Design review: a nanobody against a bacterial sigma factor

The target was a sigma-70 family RNA polymerase sigma factor from the Terrabacteria group, possibly one domain of it: MEDTELVERTKQGDVNAYAELVARYQEVAFRVAYQIAGLEADAEEAAQEAFIKAYYALGRFRPGAPWRPWLLRIVANEARNRRSASARRTGLALRAAEARASGDTALSPEVLVQARAQRAELLDAIHQLAEPDQLALTYRYFLDLSEEEMAAALDCARGTVKSRLSRALGRLREVMGVVQHG

The starting binder was a nanobody of 125 residues, numbered here straight along the chain: DVQLVESGGGLVNPGGSLRLSCAASGRFIIFSSMGWFRQAPGKEREFVVAINWIGRTYDAVSLEGRFTISRDNAKNTVYLQINSLRPEDTAVYYCASLNSSRPSFKDEDNRKLYWGQGTLVTVSS

This is the structural model for those sequences.
Amino acid sequence: MEDTELVERTKQGDVNAYAELVARYQEVAFRVAYQIAGLEADAEEAAQEAFIKAYYALGRFRPGAPWRPWLLRIVANEARNRRSASARRTGLALRAAEARASGDTALSPEVLVQARAQRAELLDAIHQLAEPDQLALTYRYFLDLSEEEMAAALDCARGTVKSRLSRALGRLREVMGVVQHG
Amino acid sequence: DVQLVESGGGLVNPGGSLRLSCAASGRFIIFSSMGWFRQAPGKEREFVVAINWIGRTYDAVSLEGRFTISRDNAKNTVYLQINSLRPEDTAVYYCASLNSSRPSFKDEDNRKLYWGQGTLVTVSS
Repeated sequence: MEDTELVERTKQGDVNAYAELVARYQEVAFRVAYQIAGLEADAEEAAQEAFIKAYYALGRFRPGAPWRPWLLRIVANEARNRRSASARRTGLALRAAEARASGDTALSPEVLVQARAQRAELLDAIHQLAEPDQLALTYRYFLDLSEEEMAAALDCARGTVKSRLSRALGRLREVMGVVQHG
Repeated sequence: DVQLVESGGGLVNPGGSLRLSCAASGRFIIFSSMGWFRQAPGKEREFVVAINWIGRTYDAVSLEGRFTISRDNAKNTVYLQINSLRPEDTAVYYCASLNSSRPSFKDEDNRKLYWGQGTLVTVSS
């Protein structure tokens, strides 16, 4: 069943239609939230809150509009909110957690493993970029969003997507060229 | 505020099966982690099974897969299917809702849990 039909059935009170949207997009939502928030617990809570907010905002969602980029925009906003609160409180706790998990690649986002990147160096380089560059690369190359979908998810004009990708790629190359100095 | 009402308990013969229900109100279960606990006479309340908000299930290893959780989103209800019942399964069974997406129901987090009143399952010896 297409997303458009599931959204319309959900607006009419069909909770099973919304459960299908959750099942379809929960992994993608978690992976985007994890890339922004950096901690599994924060990412799970951000993804869950995003689905709740999307459910209650569905009355304002335009029929026929693409669901996935709209959801991802909400996910990113929730993950940013939690990252900001967490970073102010948990700098010491984060360092302790990383020490206990040394050598464990399970902390890497799963979506990046399936798409193209198998190396910790590429993932580390992406994580050094400013968040808009990270999201642009993730959306285009790991989630295969169209330019129209990316414009909606990034909240920018469709004509801007190509220039943002070009700049993000350029910055990625620069980080990878100098990343070994320290 | 979440309210949870369990039903389906009763007296059953060893080797039999039973399905418990937990009807939730005040919040859609698709936005919660839901779980089943039990408390045998003279024992502490113990975790049985859970289903998180995305539908993944977790069970206590010691129960050897005899306990299965499922949900019906339209009825806002979770179920506990108990198979191959044994006298040691005699307990009051409690439904719980966790106010976060995490499946962990550790005791230190109990103040964030919503509990039902429980339903008694008795397995004759």

Sigma factors guide bacterial RNA polymerase to promoters. The site on this one was built from helices and offered two kinds of surface. One was greasy and partly aromatic, with target residues Val15, Tyr18, Ala19, Val22, Phe51, Ile52 and Tyr55. The other was polar and largely acidic, with Gln26, Glu27, Glu44, Glu45 and Gln48.

In the starting model, the binder's first loop set Phe28 against target Val15 and Tyr55, and Phe31 against Tyr18, Ile52 and Tyr55. The backbone of Phe31 also hydrogen-bonded to Gln48. From the second loop, Trp53 covered Val22, Ala47, Gln48 and Phe51, while Ile54 lay on Gln26. In the third loop, Ser101 sat against Glu44 and Gln48 with a backbone hydrogen bond to Gln48, and Arg102 rested on Ala41. The structures were modelled, and every verdict on binding was likewise computed, from how a structure prediction model rated the interface; nothing was measured.

Introduced into the starting design, the first incumbent, F31V/R56V was predicted to produce a loss in binding to the target. Phe31, in the first loop, had filled the space between target Tyr18, Ile52 and Tyr55, whereas Arg56, in the second, had no lasting contact. The mutant could not be placed with confidence, so its new contacts cannot be read. A likely reason is that valine is smaller than phenylalanine and not aromatic, leaving less surface for this greasy patch, though the two swaps were not tested apart. The incumbent stayed.

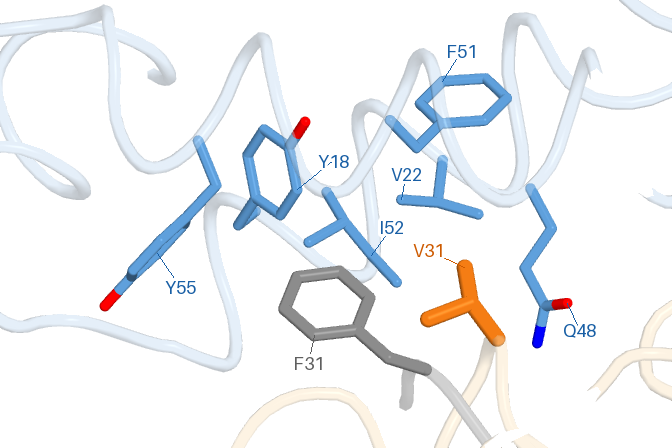
Binder F31V, with the old side chain in gray, the new one in orange and target residues including Tyr18, Ile52 and Tyr55 in blue. Each close-up shows one of several predicted models, with close polar atoms joined by dashes; the text follows the consensus of the predictions, so the two can differ.

The S101E mutant's affinity for the target was estimated to be lower than that of the incumbent. Ser101, in the third loop, had been a small side chain lying against target Glu44 and Gln48. Here too the model gave no trustworthy placement for the mutant. Glutamate brings a negative charge to a neighborhood that already holds Glu44 and Glu45, so repulsion is the probable cause. The starting design remained the one to beat.

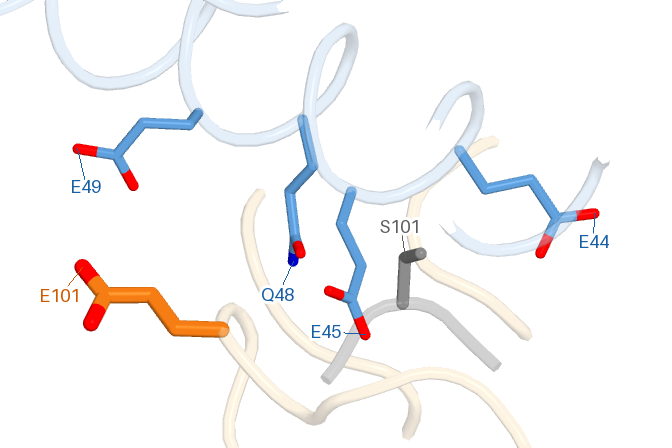
Binder S101E, laid onto the earlier design's pose, near target Glu44, Glu45, Gln48 and Glu49.

R27I/I54L within the binding region was predicted to have a neutral influence on binding to the target. Arg27, in the first loop, had only grazed target Gln48 and Ile52, and Ile27 made no lasting contact. At position 54, in the second loop, leucine rested on Gln26 just as isoleucine had. The two are nonpolar and equal in size, which may be why little changed, even though the binder settled in a somewhat different pose. Neither swap was kept.

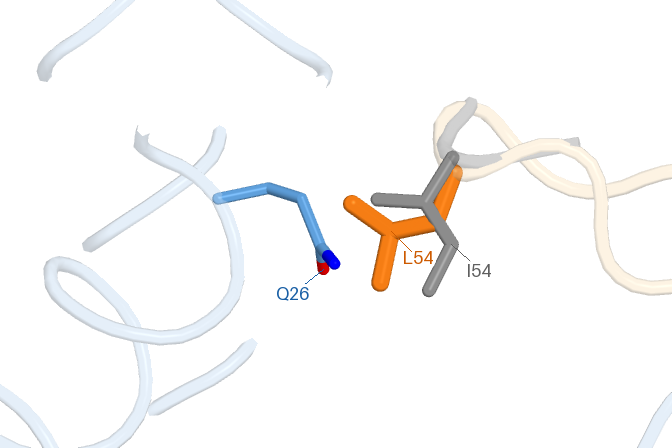
Binder I54L, with the old binder laid onto the new pose, beside target Gln26.

Carrying S32Y, the binder was predicted to attach to the target more firmly. Ser32, in the first loop, had made only slight contact with target Gln48. Tyr32 touched Gln48 and Ile52, both lightly. Tyrosine's larger aromatic side chain probably offered more surface to the greasy side of the site, but contacts this light only partly account for the gain. The swap was made alone, so the credit is its own, and this mutant became the incumbent.

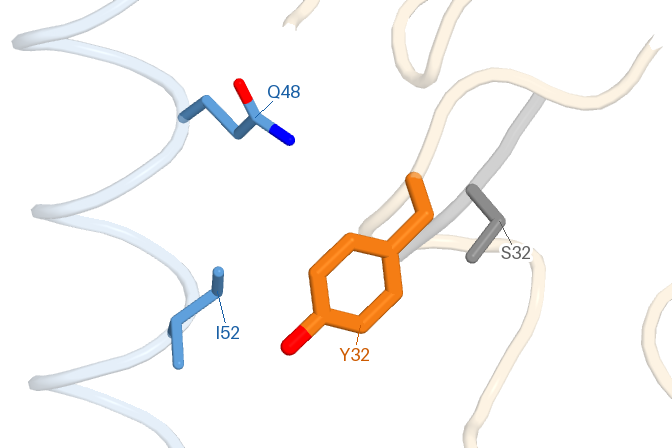
Binder S32Y near target Gln48 and Ile52.

Scored: I54R/L98E, against the Tyr32 design. Verdict: a predicted gain. Ile54 had offered target Gln26 only a nonpolar surface. Arg54 still lay on Gln26, added a hydrogen bond to it, and formed salt bridges with Glu27 and Glu44. Residue 98, in the third loop, had no lasting contact before or after. Elsewhere, Tyr32 now packed against Ile52, and Trp53 reached Gln26. A positive charge among acidic residues is a sensible explanation, but the pair was scored together and the credit stays shared. Both swaps were carried forward.

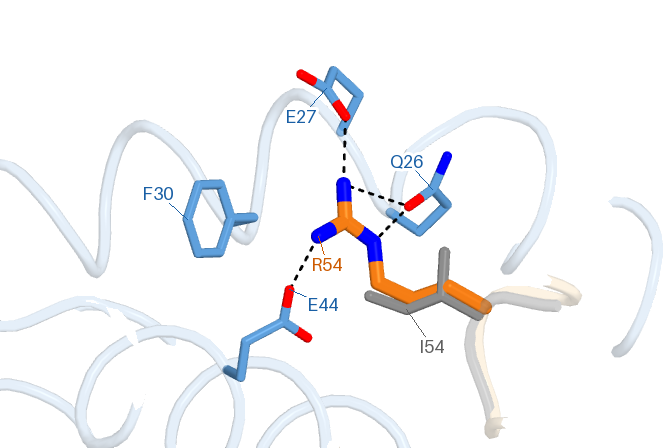
Binder I54R near target Gln26, Glu27, Phe30 and Glu44.

Introduced into this new incumbent, F31K/W53F was predicted to produce a large loss in binding to the target. Phe31 had been packed among target Tyr18, Phe51, Ile52 and Tyr55. Trp53 had spread over Val22, Gln26, Ala47, Gln48 and Phe51 and hydrogen-bonded to Glu44. The mutant had no reliable pose. Lysine puts a charge where the surroundings are mostly nonpolar, and phenylalanine is smaller than tryptophan and cannot hydrogen-bond through its side chain. Either could have hurt, and the result does not divide the blame. The incumbent held its place.

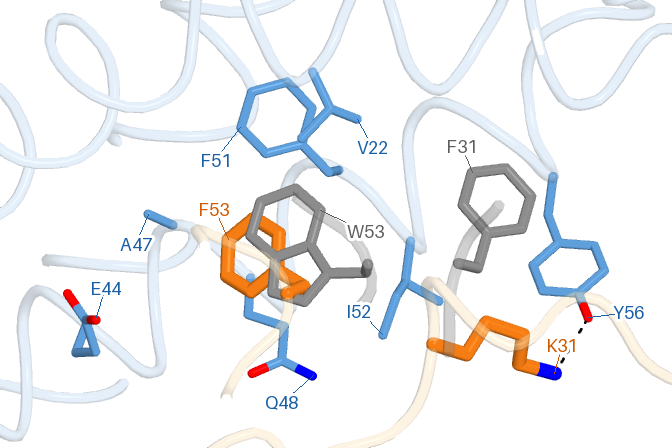
Binder W53F and F31K near target residues including Val22, Glu44, Phe51 and Ile52.

The I30V/S101N mutant's affinity for the target was estimated to be lower than that of the incumbent. Ile30, in the first loop, had packed against target Val15; Val30 moved to Ala19 as the whole pose shifted. Ser101 had lain against Glu44, while Asn101 made only passing contact with Glu49 and Arg82. Valine's smaller side chain and the displaced third loop may both have contributed, but the two swaps cannot be separated. Neither was kept.

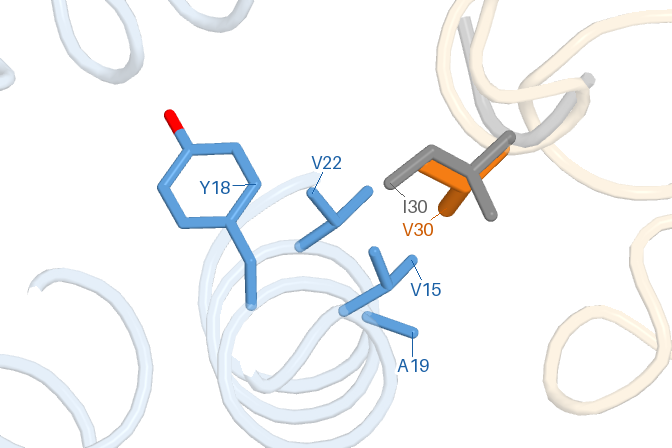
Binder I30V near target Val15, Tyr18, Ala19 and Val22.

F28L/F31L within the binding region was predicted to favor binding to the target. Both positions are in the first loop, and both leucines kept the contacts of the phenylalanines they replaced: residue 28 with target Val15 and Tyr55, residue 31 with Tyr18, Phe51, Ile52 and Tyr55, along with the backbone hydrogen bond to Gln48. The one addition was Ile30 packing on Ala19. Leucine is still nonpolar, which fits the contacts being kept, but they do not clearly show why binding should improve. The double mutant became the incumbent.

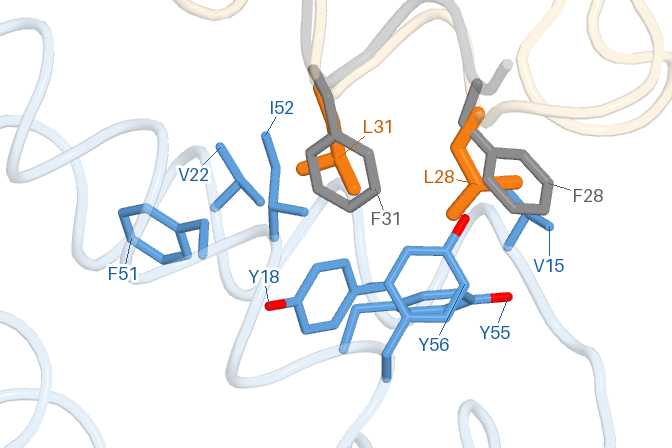
Binder F31L and F28L near target residues including Val15, Tyr18, Phe51, Ile52 and Tyr55.

Carrying S100T, the binder was predicted to attach to the target with about equal firmness. Residue 100, in the third loop, lightly touched target Glu45 and Gln48 as serine and did the same as threonine. The swap adds one methyl group and keeps the hydroxyl, a small change at a spot with little contact to lose. The incumbent was unchanged.

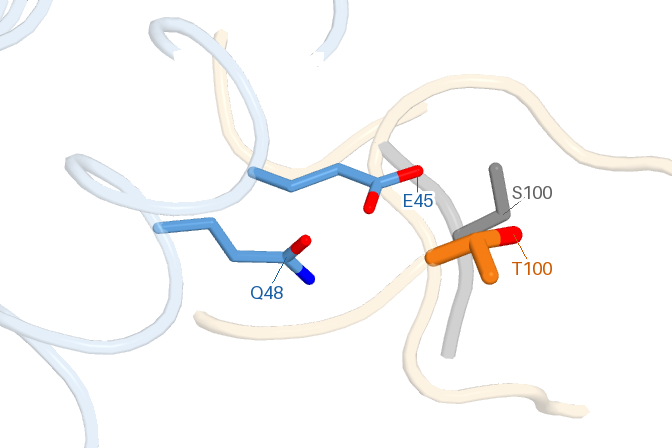
Binder S100T near target Glu45 and Gln48.

Scored: S101G. Verdict: neutral, as a prediction. Ser101 had packed on target Glu44 and hydrogen-bonded to Gln48 through its backbone. Gly101 has no side chain, so the packing went, but the backbone bond survived. The pose shifted, and binder Asn73 gained a hydrogen bond to Asn16, which may have made up for the lost contact. The incumbent kept its serine.

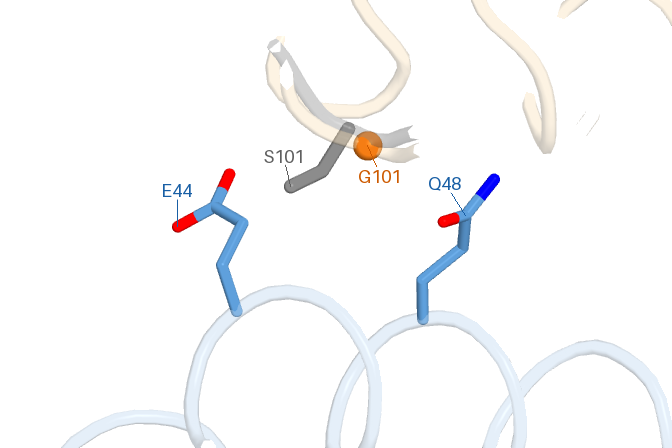
Binder S101G, with the old binder laid onto the new pose, near target Glu44 and Gln48.

Introduced into the incumbent, R54I was predicted to produce no net change in binding to the target. Arg54 had held target Gln26 by packing and a hydrogen bond, with salt bridges to Glu27 and Glu44; Ile54 kept only the packing. In exchange, the Ser101 side chain hydrogen-bonded to Gln48 and to the backbone of Glu44, and Arg102 formed a salt bridge with Glu44, while the backbone bond from Asn99 to Gln48 was lost. These new polar contacts may have offset the missing ones. The result also cautions against crediting Arg54 alone for the earlier gain. Arginine stayed.

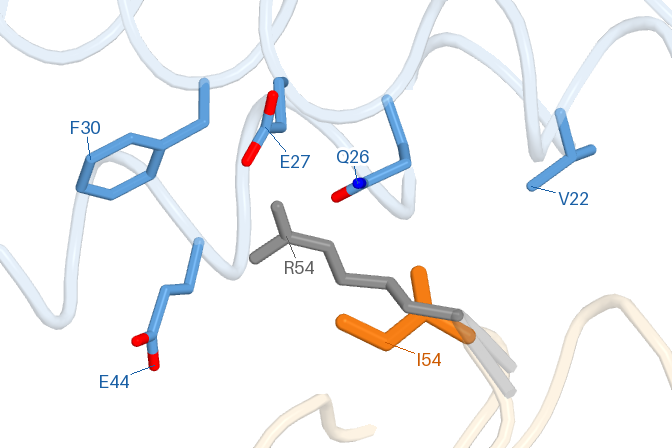
Binder R54I near target Val22, Gln26, Glu27, Phe30 and Glu44.

The R27N/L31Y mutant's affinity for the target was estimated to be far lower than that of the incumbent. Residue 27 made only light contact either way, moving from target Tyr56 to Val15 and Tyr55. Leu31 had packed on Tyr18, Phe51, Ile52 and Tyr55; Tyr31 packed only on Val22, though its backbone bond to Gln48 remained. The pose shifted, and Ile30 lost Tyr18 and Ala19 while Leu28 traded Val15 for Tyr56. New contacts from Phe47 to Leu94 and from Asn52 to Glu44 did not rescue the score. Tyrosine's polar hydroxyl probably suits this greasy pocket poorly. Neither swap was kept.

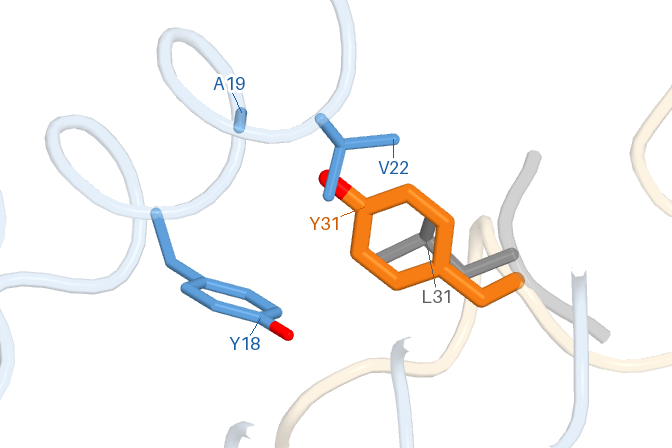
Binder L31Y, with the old binder laid onto the new pose, near target Tyr18, Ala19 and Val22.

L28R/S101E within the binding region was predicted to disfavor binding to the target. Leu28 had packed on target Val15 and Tyr55; Arg28 kept only Tyr55. Glu101 lost serine's packing on Glu44 and its backbone bond to Gln48. In the shifted pose, binder Phe47, Thr57 and Tyr58 picked up target Ala99, Ser102 and Ala101, while Leu31 lost Phe51 and Asn99 lost Gln48. Charge fits poorly at both places, one greasy and the other acidic, but their shares are unknown. The incumbent stood.

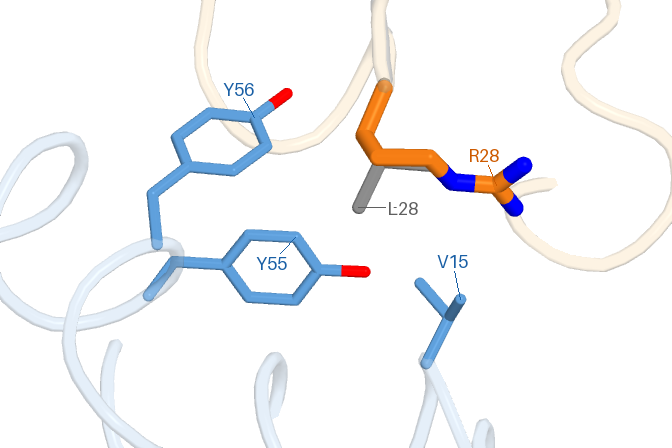
Binder L28R, with the old binder laid onto the new pose, near target Val15, Tyr55 and Tyr56.

Carrying I30F/P103G, the binder was predicted to attach to the target more firmly. Phe30 packed on target Tyr18 and Ala19, as Ile30 had, and residue 103, in the third loop, had no lasting contact as proline or glycine. Glu98 gained a hydrogen bond to Gln48, while Leu31 lost Phe51, Ser101 lost Glu44 and Asn99 lost its bond to Gln48. An aromatic ring suits the greasy patch, yet the contact changes are mixed and do not settle the cause. Both swaps went forward in the new incumbent.

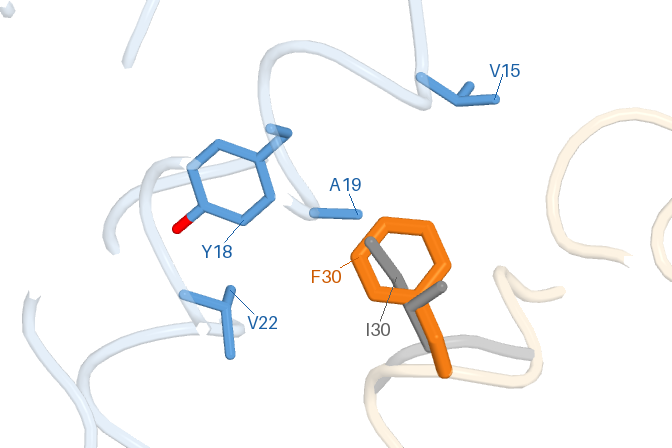
Binder I30F near target Val15, Tyr18, Ala19 and Val22.

Scored: Y32R/S101F. Verdict: a predicted loss. Tyr32 had packed on target Ile52, but Arg32 only skimmed Gln48. Ser101 had lightly touched Glu45 and Gln48, and Phe101 found no lasting contact. The pose shifted: Arg27 gained Tyr56, Phe30 and Leu31 gained Val22, but Leu28 lost Val15 and Leu31 lost both Tyr18 and Ile52. Replacing an aromatic residue with a charged one beside Ile52 is a plausible cause, though S101F may share it. The incumbent was not replaced.

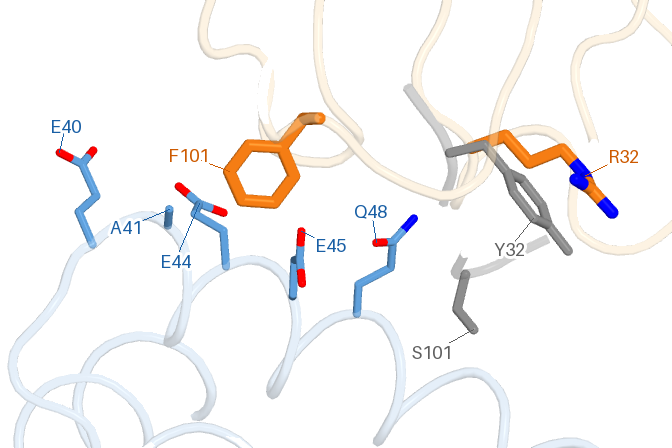
Binder S101F and Y32R, with the old binder laid onto the new pose, near target Glu40, Ala41, Glu44, Glu45 and Gln48.

The best design overall was therefore the one carrying F28L, I30F, F31L, S32Y, I54R, L98E and P103G, predicted to bind far better than the start: DVQLVESGGGLVNPGGSLRLSCAASGRLIFLYSMGWFRQAPGKEREFVVAINWRGRTYDAVSLEGRFTISRDNAKNTVYLQINSLRPEDTAVYYCASENSSRGSFKDEDNRKLYWGQGTLVTVSS

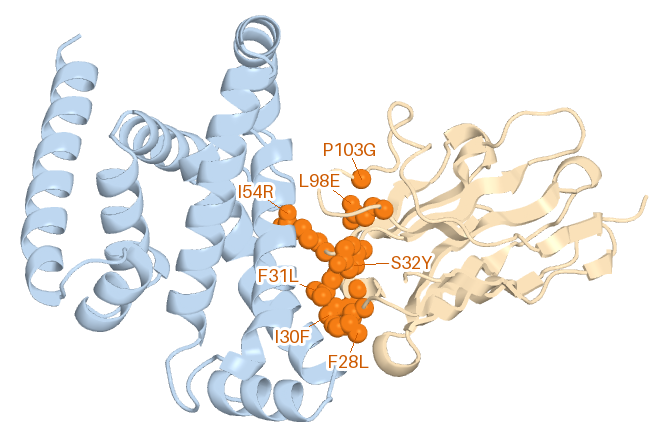
The whole final complex, with the target in pale blue, the binder in pale orange and the side chains that differ from the start as orange spheres.

Taken together, the predictions favored a binder whose first loop was greasy and whose second loop paired a broad aromatic with a residue at ease beside acid. Position 31 mattered most clearly: phenylalanine and leucine both served among Tyr18, Ile52 and Tyr55, while valine, lysine and tyrosine all came with losses, each alongside another swap. Position 28 accepted phenylalanine or leucine, and arginine there came with a loss. Position 30 favored isoleucine or phenylalanine over valine, again only in paired tests. Tyrosine at 32 was a gain in its own right.

Trp53 had the widest contacts and is best kept, though its only replacement was tested together with a damaging kind of change at 31. Position 54 was forgiving: arginine could reach Glu27 and Glu44, but isoleucine scored about the same. At 101, small serine or glycine sufficed, and glutamate, which lost even when tested alone, is the thing to avoid beside Glu44. Glutamate at 98 was tolerated and ended up bonded to Gln48, so negative charge was not barred everywhere. One untested weak point remained: binder Arg102 sat close to target Arg89, where like charges may repel.